The target is the enamine deaminase RidA from Pseudomonadota.

Target sequence: MTDIKRFDTDLRMSQAVVHAQTVYLAGQCGTAHAPIDVQTREALAKVDHHLAAVGSDKTWLLTVTIWLVSIVDYDAVNTVWDAWMPPGAAPARSCGEVQIGGDGYDIEIICTAALP

Starting nanobody binder, numbered sequentially along the chain: EVQLVESGGGLVQPGGSLRLSCAASGRIPSFQLMAWYRQAPGKGRELVAGITGFDYTKYADSVKGRFTISRDNAKNTLYLQMNSLRPEDTAVYYCAAEGKLRAGDYFDNEDYFDYWGQGTLVTVSS

Computed backbone of the complex, before any changes:
Amino acid sequence: MTDIKRFDTDLRMSQAVVHAQTVYLAGQCGTAHAPIDVQTREALAKVDHHLAAVGSDKTWLLTVTIWLVSIVDYDAVNTVWDAWMPPGAAPARSCGEVQIGGDGYDIEIICTAALP
Amino acid sequence: EVQLVESGGGLVQPGGSLRLSCAASGRIPSFQLMAWYRQAPGKGRELVAGITGFDYTKYADSVKGRFTISRDNAKNTLYLQMNSLRPEDTAVYYCAAEGKLRAGDYFDNEDYFDYWGQGTLVTVSS
Repeated sequence: MTDIKRFDTDLRMSQAVVHAQTVYLAGQCGTAHAPIDVQTREALAKVDHHLAAVGSDKTWLLTVTIWLVSIVDYDAVNTVWDAWMPPGAAPARSCGEVQIGGDGYDIEIICTAALP
Repeated sequence: EVQLVESGGGLVQPGGSLRLSCAASGRIPSFQLMAWYRQAPGKGRELVAGITGFDYTKYADSVKGRFTISRDNAKNTLYLQMNSLRPEDTAVYYCAAEGKLRAGDYFDNEDYFDYWGQGTLVTVSS
């Protein structure tokens, strides 16, 4: 048995949770109403930040779920994603249309990762 | 902990220019939101301009085209270049910074900014 470690926790949620060598990140968004490429870069930068804070990085990603408000943004999101992703480290990724909580957010990125 | 100190306020004639600076001490992550707010006498505090760590900017309609927000991450300094100043720009100007990385960010909500400076007075008067 291992402890559950929680990072950046408020009354409603933690930004990261670590248990049994696995990292679970809360969904990450960008700046509301910003262009989709800006929102995507910001959300991925937050993923990088939270992984680094627990001693992991994007080469250890296991699963990634991408919620888009509109699938018309799929190609623009992938352009940003492909530039961000290290060769050979692509995670198990899903992408679909979802009504995201909060006005003006067009993307949410939800990740799990291993600890090195 | 982050401390914000504004400078550059003062008295200026209509049509003039001022440059506000906000020096931040402590660590501010590169993706952190920073903003200028202002409060005129008898009014609520309002967003003037905001900038993200990826240089996405937002301006209040009343200042668009006249004011420019920028920042120097190496110096932890936020700037507001104020041109073509008008009497209605008279206010106390506040520097604000997000101290906590949130899943989503808004410029237009004061509650998202954890650190605030003491303010610097700008008076535009003939």

Every structure and every verdict on binding here comes from computation, not measurement.

Q: What does L101I, in the binder's CDR3, do to the starting design?

A: It is predicted to strengthen binding, and this variant becomes the reference, the design that a new trial has to beat. Leucine lies against K46, H49 and H50 on a target helix, and isoleucine keeps the histidines but leaves K46. Meanwhile, binder F31 picks up target K46 and binder L33 meets target T31. The differently branched side chain may let the neighboring CDR1 settle closer.

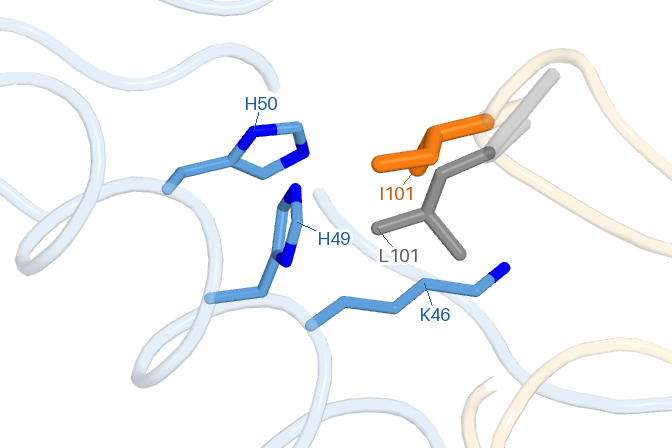
L101I beside target K46, H49 and H50, with the old side chain in gray, the new one in orange and the target's residues in blue. These views use one predicted model apiece and draw its polar contacts as dashes; the discussion ignores those that don't recur across predictions.

Q: How does Y106D, further along CDR3, compare with that reference?

A: It ranks higher and is carried forward with L101I. The tyrosine rests on target A32 and Y105 and hydrogen-bonds to the backbone of target D103, whereas the aspartate keeps only the A32 contact. The contacts alone do not explain the gain, though a short, charged side chain may sit more comfortably beside these target loops than a bulky ring.

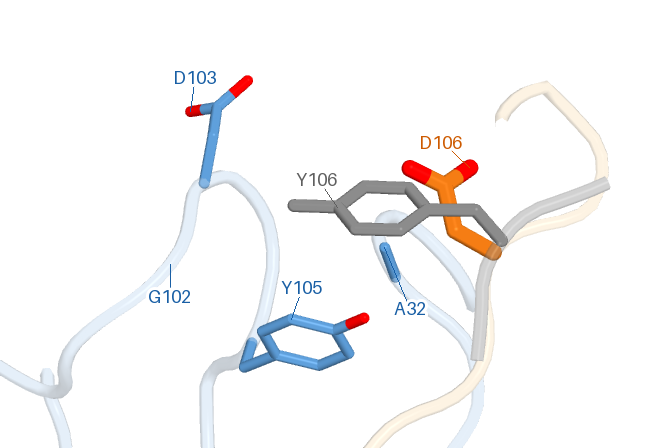
Y106D with target A32, D103 and Y105.

Q: What happens when binder position 101 becomes small and polar, with I101S?

A: The modelled interface deteriorates sharply, so isoleucine stays. Serine makes a hydrogen bond to target H50 but gives up the packing against H49 and H50. Histidine rings offer flat faces as well as polar atoms, and covering them with a hydrocarbon side chain appears to be worth much more than the new bond.

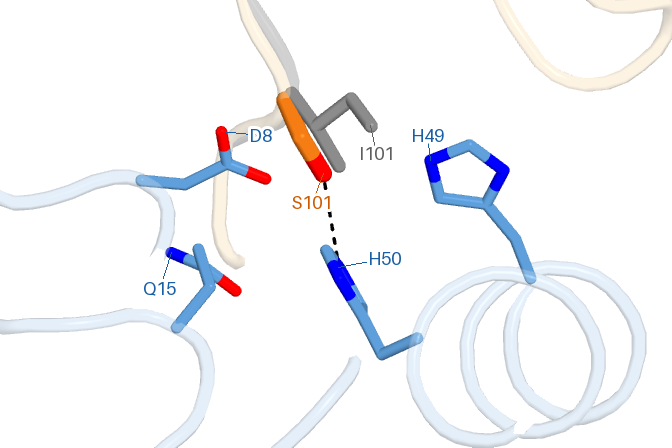
I101S among target D8, Q15, H49 and H50.

Q: How does the calculation treat G104Y, which adds an aromatic ring to CDR3?

A: It disfavors the mutation, and glycine is retained. Binder G104 only grazes target C29, G30, K46 and Y105, while tyrosine presses against C29 and Y105. More contact is not necessarily a better fit. The flanking binder residues, A103 and D105, hydrogen-bond to the target's backbone, and a side chain between them may crowd or strain that arrangement.

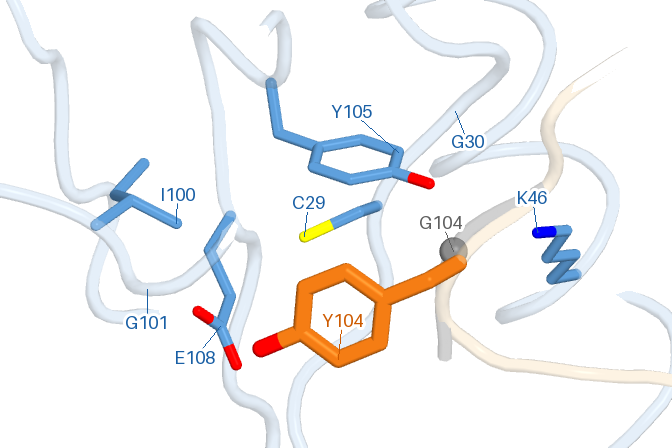
G104Y with nearby target residues, including C29, G30, K46 and Y105.

Q: What follows from shortening a CDR3 arginine with R102S?

A: The mutation is predicted to weaken binding and is dropped. Both residues hydrogen-bond to target K46 through their backbone, so the direct contacts do not account for the difference. Arginine may contribute through longer-range electrostatics or by supporting the shape of its own loop.

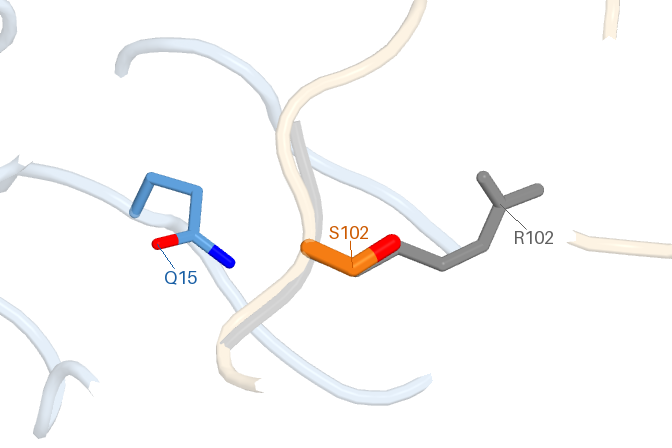
R102S near target Q15.

Q: Where does the CDR3 pair A103P/F107L rank?

A: It ranks about level with the reference, which is left unchanged. Proline preserves the alanine's backbone hydrogen bonds to target C29 and K46 and adds contact with target M13 and Q15. Leucine sits against target T31, as phenylalanine does. Both mutations may be tolerated because the existing contacts survive, although opposite effects could also be cancelling.

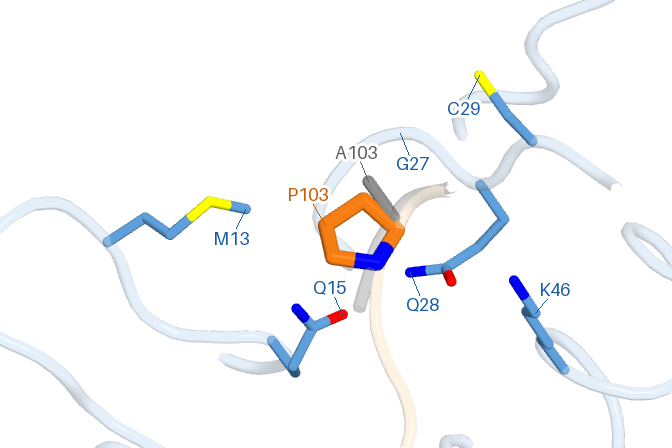
A103P surrounded by target M13, Q15, C29 and K46.

Q: And what of A103E, which puts a charge at the same binder position?

A: It is computed to be roughly neutral, and alanine remains. Glutamate reaches target M13 while the backbone bonds to target C29 and K46 persist. Taken with the proline trial, this suggests that position 103 works mainly through its backbone and accepts quite different side chains.

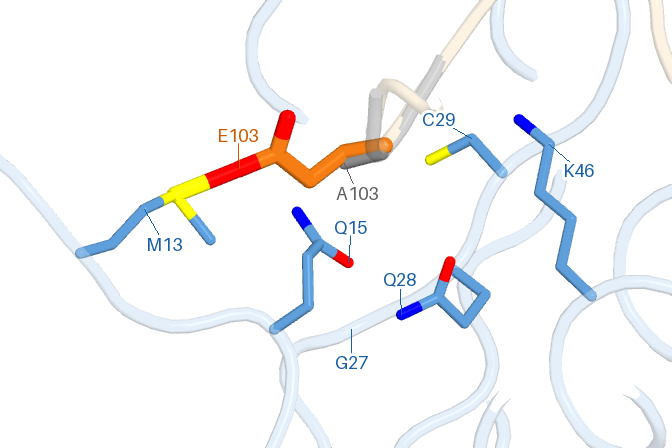
A103E with target M13, Q15, C29 and K46 around it.

Q: What is the effect of F54K/G104N, which alters CDR2 and CDR3 together?

A: The pair is strongly disfavored by the calculation and is set aside. Binder F54 lies on E42 and A45 of the target helix, but lysine finds no lasting partner, even with that glutamate nearby. Asparagine at 104 contacts target C29 and Y105, as tyrosine does in G104Y. Losing the ring and filling the glycine's space may both be costly, and this trial cannot separate them.

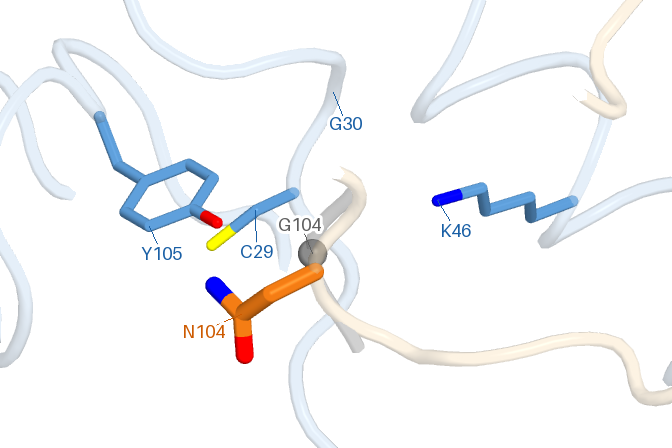
G104N next to target C29, G30, K46 and Y105.

Q: How does the design fare with F54E/Y56Q, which trades two CDR2 rings for flexible polar side chains?

A: It ranks lower, so both rings stay. Glutamate at 54 leaves target E42 and A45 and instead contacts target R41, forming a salt bridge. Glutamine at 56 still touches target P35 but loses the tyrosine's contacts with A34 and V38. A surface salt bridge competes with water, and this one probably cannot repay the combined loss of aromatic packing.

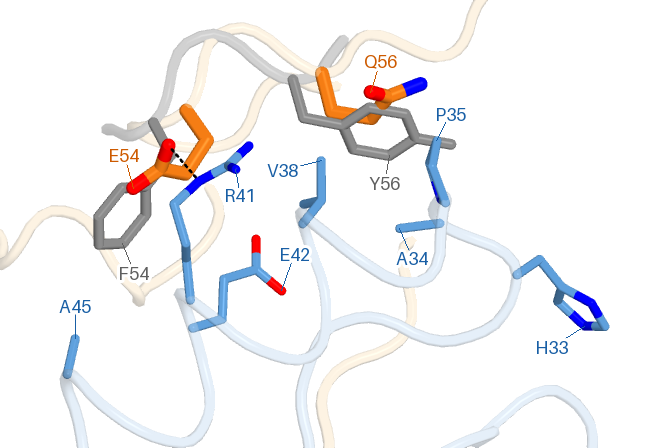
F54E/Y56Q facing target A34, P35, V38, R41, E42 and A45.

Q: What comes of F31T/F54A, with smaller residues in both CDR1 and CDR2?

A: This combination is computed to be highly unfavorable, and the reference stands. Binder F31 covers target A45, K46 and H49, while threonine makes no consistent contact. Alanine at 54 keeps target E42 but no longer reaches A45, and binder T52 gains contact with target T31. Uncovering so much of the helix is the likely cost, though the share due to each mutation is unknown.

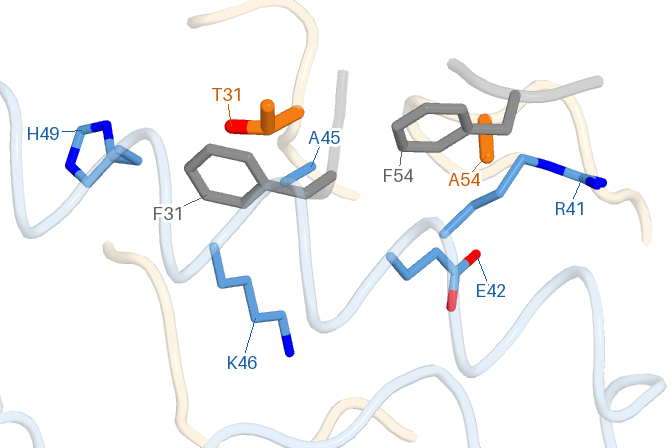
F31T/F54A along target R41, E42, A45, K46 and H49.

Q: How does the modelled interface respond to L33T in CDR1?

A: It deteriorates, and leucine is kept. Binder L33 leans on target T31, a contact that the shorter, more polar threonine does not hold. Binder Y56 and D105 now meet target T31, while binder F31 loses target K46. The leucine's nonpolar reach seems to help seat CDR1 in a way that these replacement contacts do not.

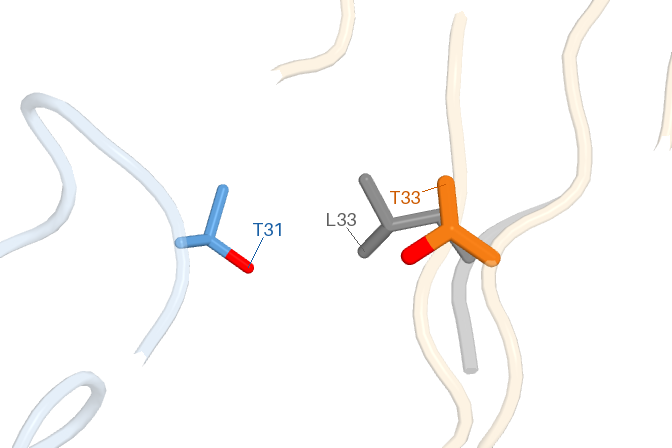
L33T opposite target T31.

Q: What does the calculation make of R102P in CDR3?

A: The variant ranks far lower and is not adopted. The backbone hydrogen bond to target K46 is still present, so again the contacts offer no explanation. Both serine and proline remove whatever the arginine side chain supplies. Proline also restricts the backbone and lacks an amide hydrogen, which might explain its larger penalty.

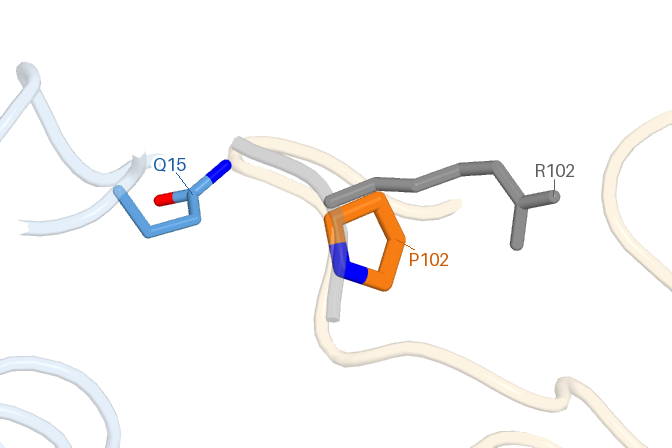
R102P shown with target Q15.

Q: How does L33F/D106T, spanning CDR1 and CDR3, compare with the reference?

A: It is predicted to weaken binding, and neither mutation is kept. Although larger than leucine, phenylalanine at 33 only brushes target T31. Threonine at 106 exchanges the aspartate's packing on target A32 for glancing contact with target A32 and Y105. Both sites appear to fit more loosely, and either could be responsible.

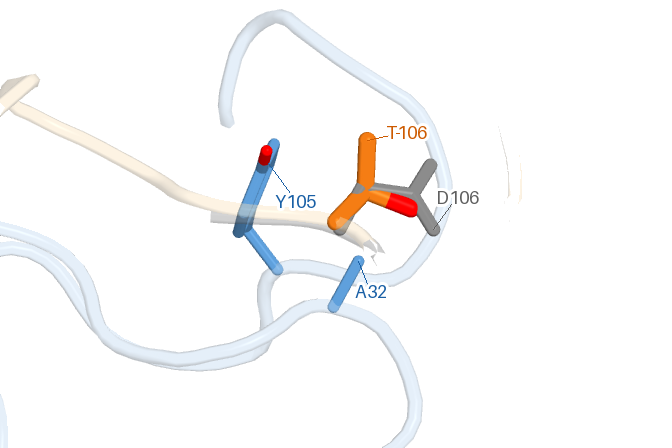
D106T beside target A32 and Y105.

Q: What happens with I101Q, which places a longer polar side chain in CDR3?

A: The calculation disfavors it heavily, leaving isoleucine in place. Glutamine still lies against target H49 and H50 and even extends to target D8, so lack of reach is an unlikely cause. With serine also faring badly, the simplest inference is that this site prefers a nonpolar residue. A polar group tucked against the histidines may shed water without enough in return.

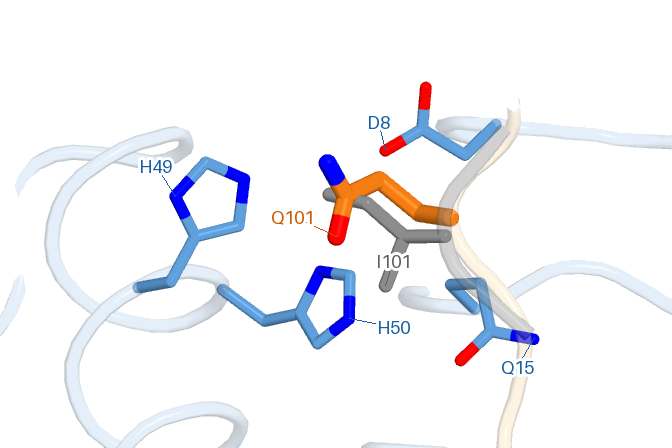
I101Q with target D8, Q15, H49 and H50.

Q: What results from T52S/G53S, two adjacent mutations in CDR2?

A: The pair is favored by the calculation and joins L101I/Y106D in the reference. In the previous reference, binder T52 only skims target T31 and E42, whereas S52 sits against T31 and hydrogen-bonds to E42. Binder S53 lightly touches E42, where glycine has no stable contact.

Other contacts shift too. The backbones of binder F54 and I101 gain hydrogen bonds to target E42 and Q15, respectively, and binder Y56 meets target T31. Binder F31, however, loses target A45, K46 and H49. The binder seems to reseat itself, trading CDR1 packing for hydrogen bonds, and neither serine can be credited alone.

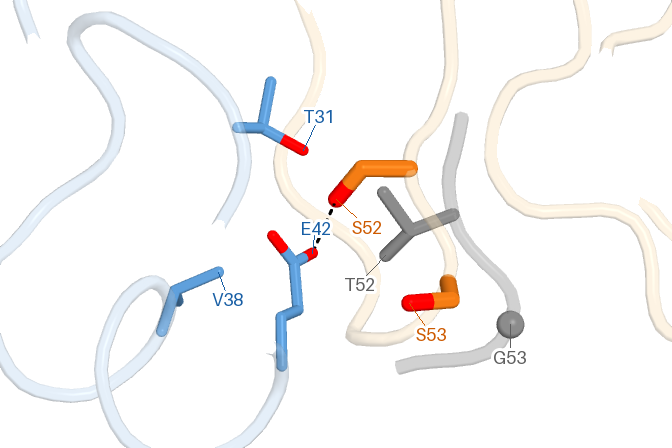
T52S/G53S near target T31, V38 and E42.

Q: In this background, what does D106Y, a return to the starting CDR3 residue, do?

A: It is computed to be unfavorable, so aspartate stays. Either residue contacts target A32. With tyrosine, binder Y56 gains a hydrogen bond to the backbone of target H33, but binder I101 loses its backbone bond to target Q15. That exchange may contribute, and the ranking agrees with the earlier Y106D trial: aspartate is preferred over tyrosine in both backgrounds.

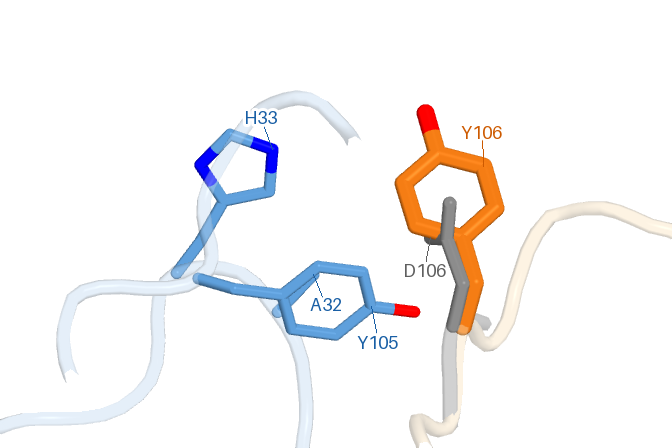
D106Y alongside target A32, H33 and Y105.

The best design overall carries T52S/G53S/L101I/Y106D. It ranks far higher than the starting design, and its interface is predicted with confidence.

Its sequence is: EVQLVESGGGLVQPGGSLRLSCAASGRIPSFQLMAWYRQAPGKGRELVAGISSFDYTKYADSVKGRFTISRDNAKNTLYLQMNSLRPEDTAVYYCAAEGKIRAGDDFDNEDYFDYWGQGTLVTVSS

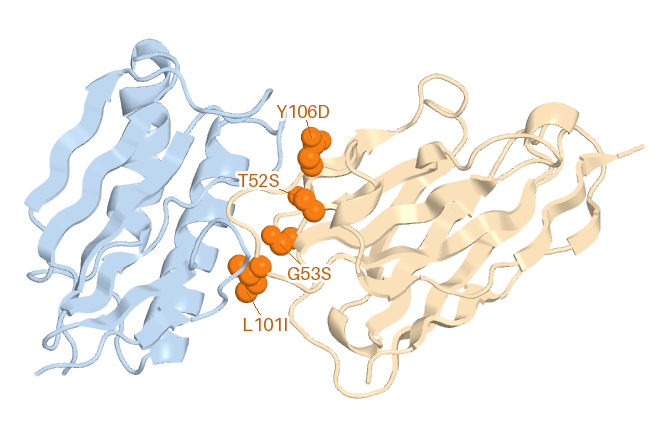
The whole final complex, with the target in pale blue, the binder in pale orange and the side chains that differ from the start as orange spheres.

Against this target, the predictions favor a CDR3 that attaches largely through its backbone. Binder A103 and D105 pair with the main chain of target C29, G30 and A32, while target K46 takes a backbone hydrogen bond from R102 and a salt bridge from D105. Position 101 calls for a nonpolar side chain against target H49 and H50, with isoleucine the best of those tried. Arginine is preferred at binder position 102, glycine at 104 and aspartate at 106, whereas 103 is permissive.

In CDR2, the predictions favor the serine pair at 52 and 53 beside target E42. They also favor keeping the aromatic rings, F54 on the target helix at R41, E42 and A45, and Y56 on the target loop around P35, although these are changed only in paired mutations. In CDR1, leucine is the preferred residue at 33, near target T31.

The changes to avoid in the binder, as computed, are polar residues at 101, serine or especially proline at 102, bulk at 104, and combinations that strip aromatic rings from the target helix. An added contact, hydrogen bond or salt bridge does not by itself make a design rank higher.